User: The target is the gliding motility-associated lipoprotein GldH from Bacteroidaceae: MNKKIYYAIAMTMCCIIISCTTGTVYHHYIPIENKWMKADTFFFVMPDSMETGVYKTKIGVRHTVTYKYKDLWISIGNNENSKTDTVHLELANKRGNWNSNGTASEYYQYETQGPDIYHKQGQDSIIKIWHIMKDASIENITDIGIKIYQ

The starting nanobody, numbered sequentially along its chain: EVQLVESGGGVVQPGGSLRLSCAASGFTVSTSSMYWYRQAAGIERELIAAIVGGGGQVYVDSVKGRFTISRDNSENTMYLQMNSLRAEDTGLYYCARDTFPFVVRVGPSYYLSWGQGTLVTVSS

Backbone model:
């Protein structure tokens, strides 16, 4: 087997692998000021340039060490259908340690897989997020975000 | 100093049209999320439309297809084109500004910069 052909195939496969790791089309966080009340809703507006297709999502939060629950429950709605999805963020494990990545002295960040979404080009897709905890308001969640990718 | 000045309100018959303007100073419209709110008598202000820094638009269901939000960055002005007006559209219309450019935050926790409002009356 010709070594030059083998190296060319290997280099082509490396380029394909590198290309497959860069598919983010939307990645934003919204700051949550003071308390997050049940009536507070966050709208994520997709750019006009997004092509028609099905996209994967990750849901992210930032919180302080003083967040008082292990869990955060949210709903996600898409304006292109009537269905809402529930996402469970397990911020701490059974032992009470944060699953979140603590990088700043007062902030922790956690990401989990969200629902797949459909976008049709030429329409503004809007993703709505709100909490569904029992409490009327929750404290110490400082940011909510979504990453949308293929 | 941040200022928002609404204009273009008036009295119109049902089915008519109006165009509202929101002239901004002290900040750049293209770098903020901009909003139109409506307040009918005895009701709290309600969001009706928004435009984000990237140009994406949000409409509530009651105005979708009838109202169009837009902006002219060279004039630093936001507009609301209101067509097929109904009696239920009567109210004081406010423009508002959020400094966060890519998202809309709606709820009792958020205080926005506001204009003085312009009155729209749809009378039969």
């Amino acid at each position: 087997m010709n070594k030059k052909i083998y190296y060319a195939i290997a280099m082509t496969m490396c380029c394909i692998i590198i290309s497959c790791t860069t598919g983010t089309v939307y990645h934003h966080y919204i700051p949550i000021e003071n308390k997050w009340m049940k009536a507070d809703t966050f709208f994520f507006v997709m750019p006009d340039s997004m092509e028609t297709g099905v996209y994967k999502t990750k849901i992210g939060v930032r919180h302080t060490v003083t967040y008082k629950y292990k869990d955060l429950w949210i709903s996600i709605g898409n304006n292109e259908n009537s269905k809402t999805d529930t996402v469970h963020l397990e911020l701490a494990n059974k032992r009470g340690n944060w699953n979140s990545n603590g990088t700043a002295s007062e902030y922790y960040q956690y990401e989990t897989q969200g629902p797949d979404i459909y976008h049709k080009q030429g329409q503004d897709s809007i993703i709505k997020i709100w909490h569904i905890m029992k409490d009327a308001s929750i404290e110490n969640i400082t940011d909510i975000g979504i990453k949308i990718y293929q | 100093e941040v200022q928002l000045v609404e204009s273009g309100g008036g009295v119109v018959q049902p089915g008519g049209s109006l165009r509202l303007s929101c002239a901004a100073s002290g900040f750049t419209v293209s770098t903020s999320s901009m909003y139109w709110y409506r307040q009918a008598a005895g009701i709290e202000r309600e969001l009706i439309a928004a435009i984000v820094g990237g140009g994406g638009q949000v409409y509530v269901d009651s105005v979708k297809g009838r109202f169009t939000i837009s902006r002219d960055n060279s004039e630093n002005t936001m507009y609301l084109q209101m067509n097929s007006l109904r009696a239920e559209d009567t109210g004081l219309y406010y423009c508002a500004r959020d400094t966060f450019p890519f998202v809309v935050r709606v709820g009792p926790s958020y205080y926005l910069s506001w204009g003085q409002g312009t009155l729209v009356t749809v009378s039969s």

All structures and binding effects here are a model's predictions, not measurements.

How does the nanobody mutant S33V/Q57Y fare?

Model: S33 in CDR1 has no lasting target contact, and Q57 in CDR2 only grazes GldH's V45, D124 and I126. The mutant is superior by the score and becomes the working design. V33 and Y57 engage no more than their predecessors, and binder R105 loses its bonds to target P31 and E33, so the contacts don't explain the gain.

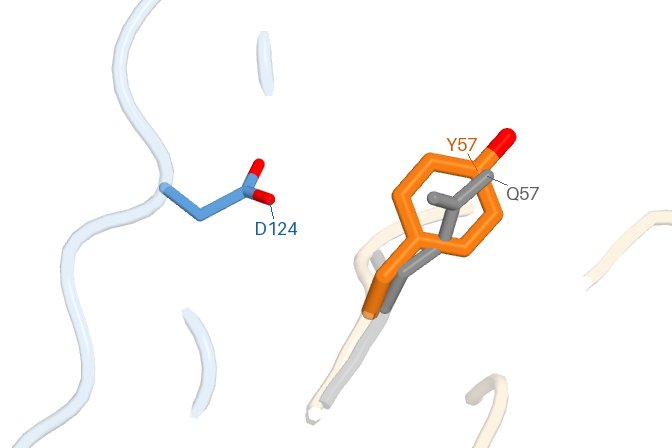
Q57Y near target D124, with the old side chain gray, the new one orange and the target blue. Throughout, dashed lines are the polar contacts of just the one model drawn; only those that persist from model to model count as bonds in the text.

User: What about Y57T?

Model: Y57 skims target V45, D124 and I126. Predicted binding is essentially unchanged, so tyrosine stays. T57 hydrogen-bonds to target D124, and binder R105 regains its salt bridge to E33, without net benefit.

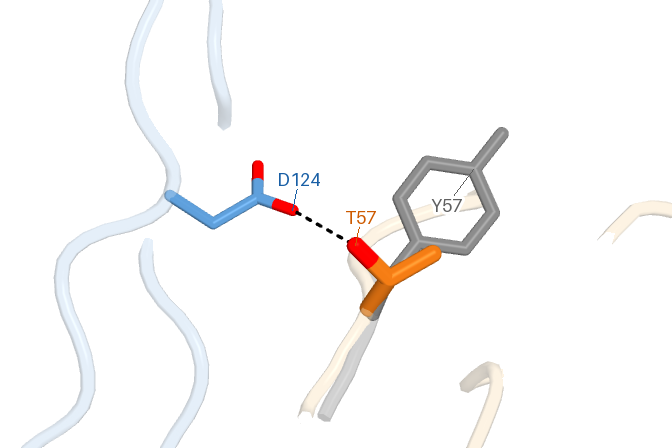
Y57T beside target D124.

User: And R105Y/S109Q, in CDR3?

Model: R105 lies against target I30 and F42, while S109 hydrogen-bonds to target D40 and the K35 backbone. This mutant is expected to be a much weaker binder and is dropped. It cannot be placed reliably on GldH, and either swap could be responsible.

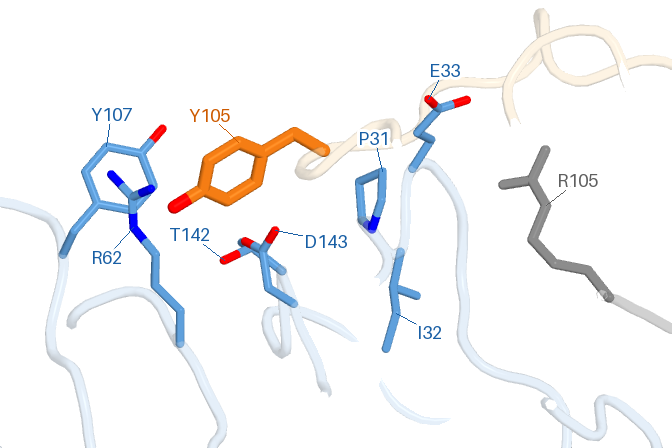
R105Y laid onto the earlier pose, with target residues including P31, I32 and E33.

User: What does Y57W do?

Model: It enlarges the ring that brushes target V45, D124 and I126. The score is about level, and the working design stands. W57 rests against target D124 and hydrogen-bonds to it, and binder R105's salt bridge to E33 returns. Position 57 seems tolerant, probably because it is peripheral.

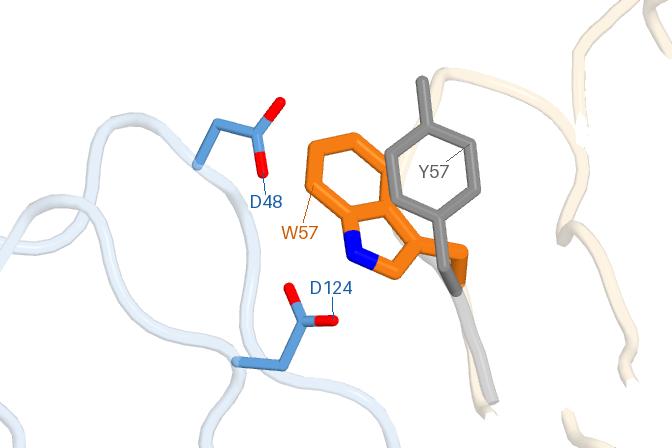
Y57W with target D48 and D124.

User: How about V104L/R105Y?

Model: V104 meets target F43 through both packing and a backbone hydrogen bond, and R105 covers target I30 and F42. The pair is predicted to diminish binding sharply and is not kept. No dependable pose emerges. Both mutants containing R105Y fare poorly, which casts suspicion on it, though neither isolates it.

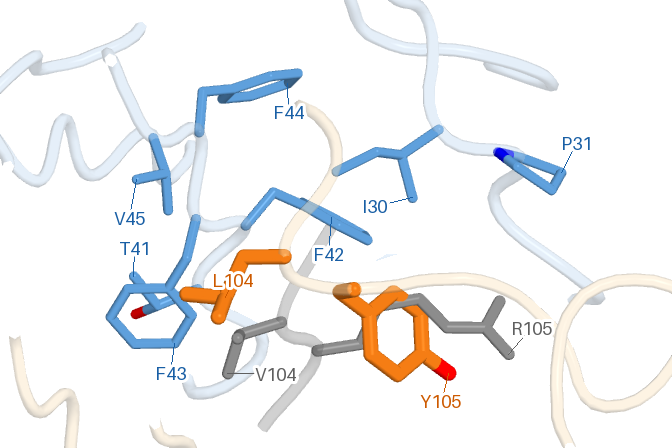
V104L/R105Y with target I30, P31 and the stretch from T41 to V45.

User: What happens with V58F?

Model: V58 in CDR2 sits against target F43 and I126. Expected binding hardly moves, so valine remains. F58 keeps both contacts and reaches target D124, which also bonds with binder Y59 and K64. Binder S109 loses its hydrogen bond to K35, however, so gains and losses may cancel.

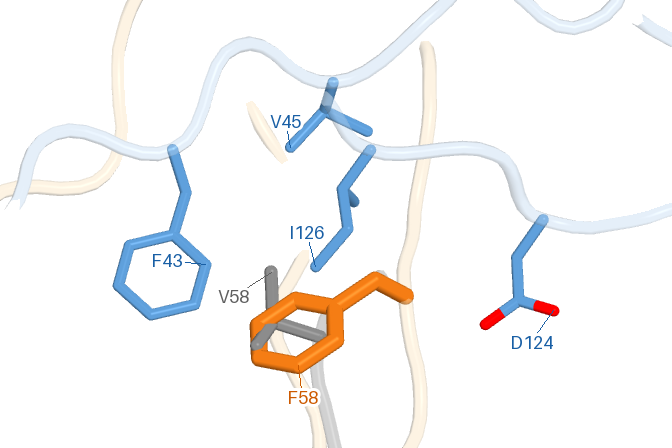
V58F among target F43, V45, D124 and I126.

User: And F102T/S109K?

Model: F102 in CDR3 leans on target H28, and S109 bonds to target K35 and D40. By the score, the mutant is far inferior, and it is set aside. Its pose is uncertain. Lysine may be too long to reproduce serine's hydrogen bonds, but the two swaps cannot be separated here.

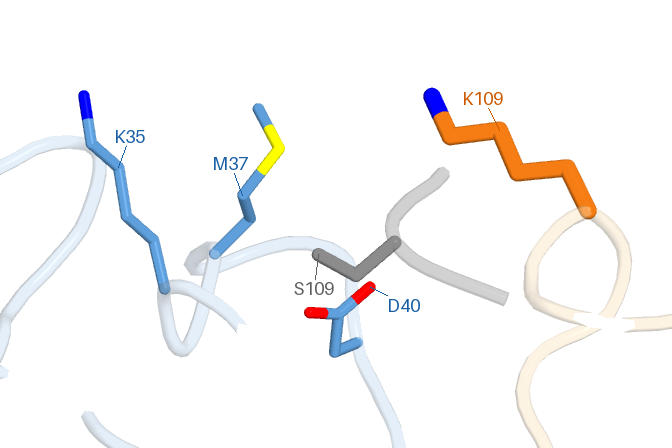
S109K laid onto the earlier pose, near target K35, M37 and D40.

User: What comes of Y110G?

Model: Y110 in CDR3 rests on target D40 and F42. Removing its ring is predicted to boost binding, and Y110G joins the working design. Glycine makes no steady contact itself, but binder F100 now reaches target Y29, binder P108 meets target D40, and binder R105 bonds to the P31 backbone. Less bulk or more backbone freedom may let the loop settle better.

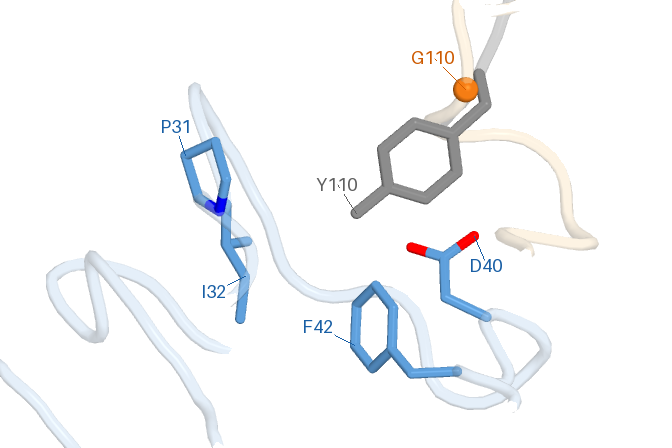
Y110G with target P31, I32, D40 and F42.

User: How does V106N compare?

Model: V106 in CDR3 pairs its backbone with target T41 and touches F43. The mutant is expected to be a far weaker binder, so it is discarded. N106 bonds to the target's A39 backbone instead, while binder F100 and P108 lose some packing. Asparagine may pull the loop out of alignment with the target strand.

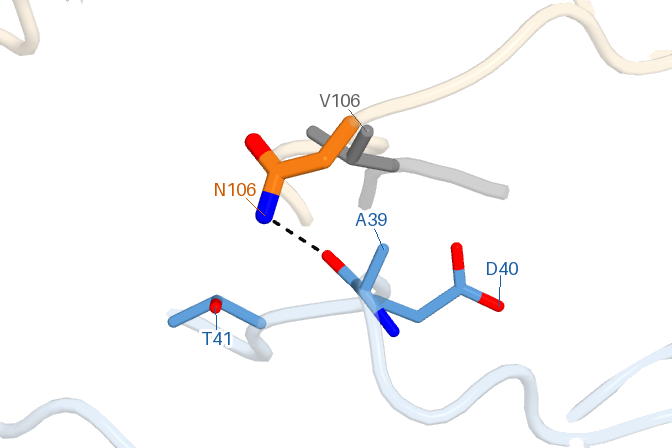
V106N near target A39, D40 and T41, with the old binder laid onto the new pose.

User: What about F102N?

Model: The F102 ring contacts target H28. The swap is roughly neutral by the score, and phenylalanine is retained. N102 still lies against H28, suggesting that this contact does not need an aromatic ring.

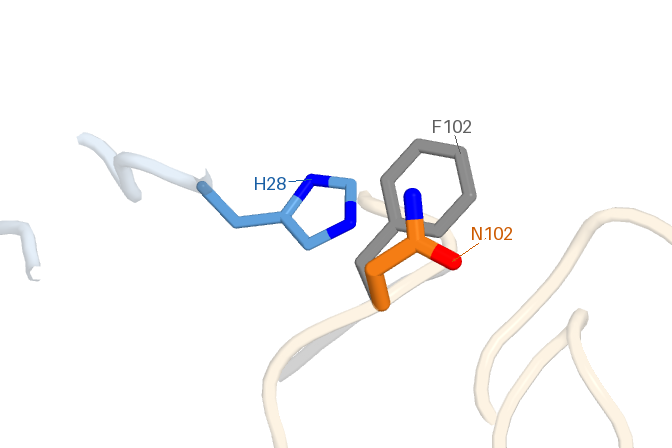
F102N beside target H28.

User: And S109A?

Model: S109 hydrogen-bonds to target D40 and the K35 backbone. Alanine is predicted to diminish binding greatly, so serine stays. The mutant has no trustworthy pose. Since only a hydroxyl is removed, its hydrogen bonds probably anchor this version of the loop.

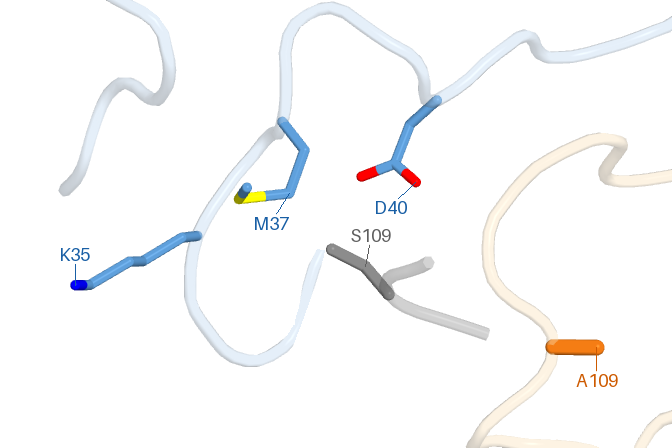
S109A laid onto the earlier pose, with target K35, M37 and D40.

User: What does V106M give?

Model: Valine holds the target strand at T41 and F43. Methionine is far inferior by the score and is not adopted. There is no reliable pose to inspect, but together with V106N, it suggests little room for a side chain longer than valine's.

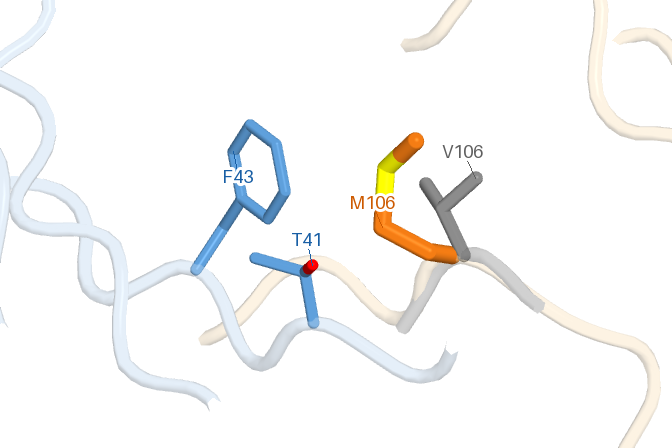
V106M with target T41 and F43.

User: How about F100R/F102G?

Model: F100 in CDR3 spans target Y29, I30 and P31, and F102 touches target H28. A much weaker binder is expected, leaving the working design as it is. The complex cannot be modelled with confidence. Position 102 tolerates asparagine, so F100R is a plausible cause, but glycine could also loosen the loop.

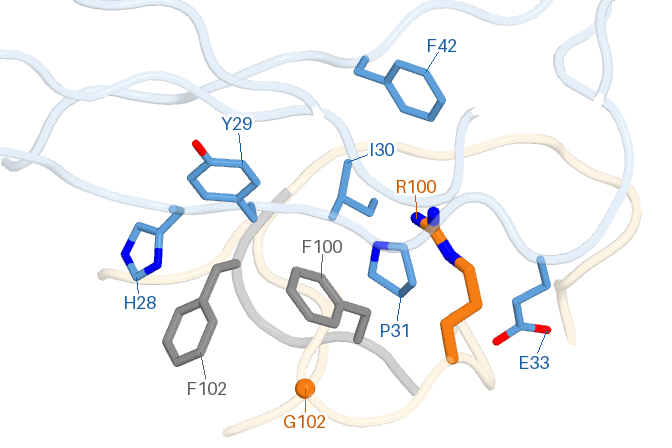
F100R/F102G laid onto the earlier pose, near target H28, Y29, I30 and P31.

User: And V106S?

Model: V106, again, pairs with the target's T41 backbone and lies against F43. With serine, the nanobody is expected to be a stronger binder, and this becomes the working design. S106 preserves the backbone pairing and adds side-chain hydrogen bonds to the backbone of target A39 and T41. It is probably small enough to make them without displacing the loop.

The surroundings shift too. Binder L47, G110 and Y111 gain contacts with target F43, E33 and P31, respectively, while some packing against target Y29, M37 and F42 is lost.

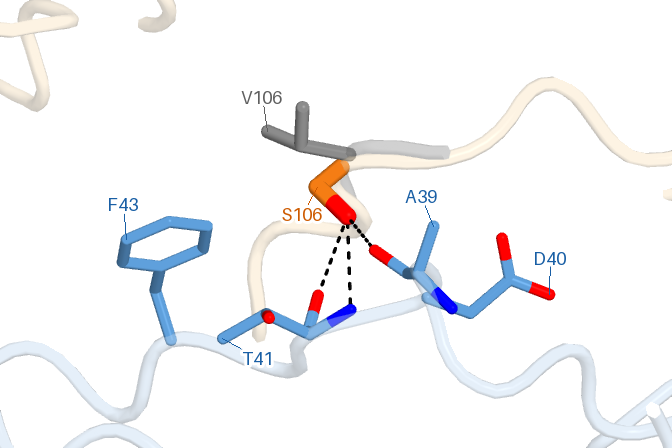
V106S with target A39, D40, T41 and F43.

User: What happens with F100L/S109H?

Model: F100 now rests on target P31, and S109 only brushes target E33. The score rates this mutant far inferior, and it is dropped. L100 touches target I30 and P31, while H109 stays at the fringe. Binder R105 trades its P31 hydrogen bond for a salt bridge to target D40. That rearrangement may be costly, but neither swap can be singled out.

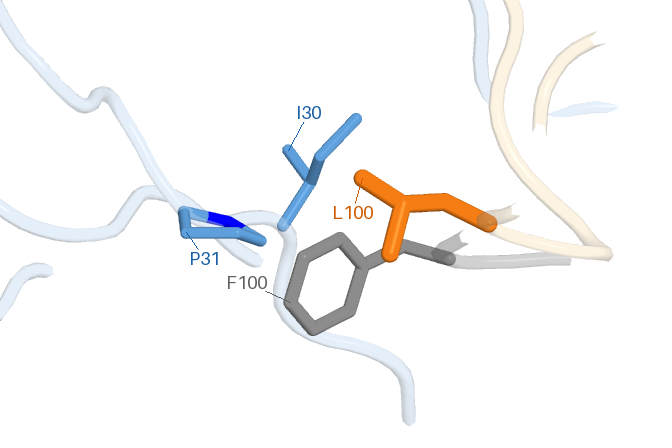
F100L beside target I30 and P31.

User: What about G110H?

Model: G110 hydrogen-bonds to target E33 through its backbone. Histidine is predicted to diminish binding substantially, so glycine is kept. H110 retains that bond and adds packing and a side-chain hydrogen bond to E33, so the contacts don't account for the loss. Glycine outranks both tyrosine and histidine, suggesting that the loop benefits from flexibility or minimal bulk here.

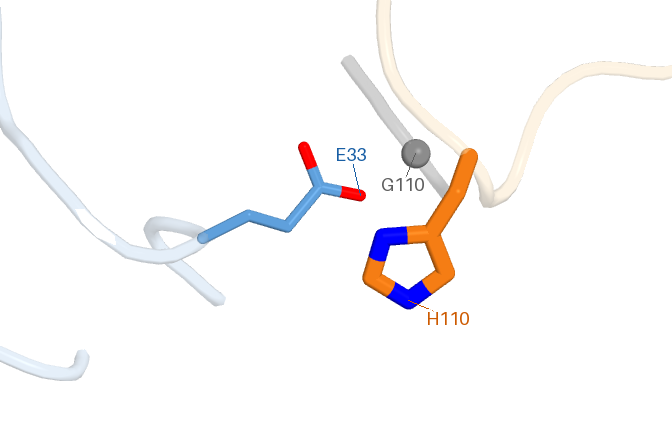
G110H beside target E33.

User: Which design is best overall, and what does GldH want from a binder?

Model: The best is S33V/Q57Y/V106S/Y110G, far superior to the start by the score and with a confidently predicted interface: EVQLVESGGGVVQPGGSLRLSCAASGFTVSTSVMYWYRQAAGIERELIAAIVGGGGYVYVDSVKGRFTISRDNSENTMYLQMNSLRAEDTGLYYCARDTFPFVVRSGPSGYLSWGQGTLVTVSS

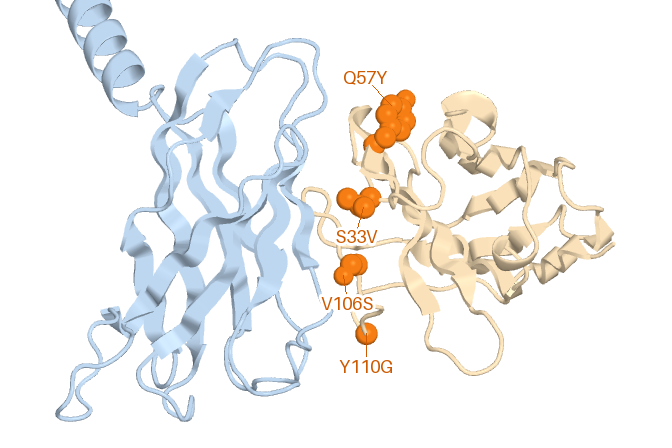
The final complex, with the target pale blue, the binder pale orange and side chains that differ from the start as orange spheres.

The predictions favor a CDR3 that runs along the target's strand, with binder V104 and S106 pairing backbone to backbone with target F43 and T41. Largely nonpolar packing surrounds this pairing. Binder V103 and R105 cover target I30, binder F100 and Y111 meet target P31, and binder L47 and V58 lie against target F43.

They favor a small hydroxyl side chain at binder position 106 and glycine at 110. Keeping F100, V104 and R105 looks prudent, although that evidence comes only from double swaps. Serine is preferred at 109, with the clearest support coming from the V106 background. Positions 57, 58 and 102 tolerate the single swaps tried. The changes to avoid are longer side chains at 106, rings at 110 and loss of the hydroxyl at 109, and added contacts alone are no assurance of stronger predicted binding.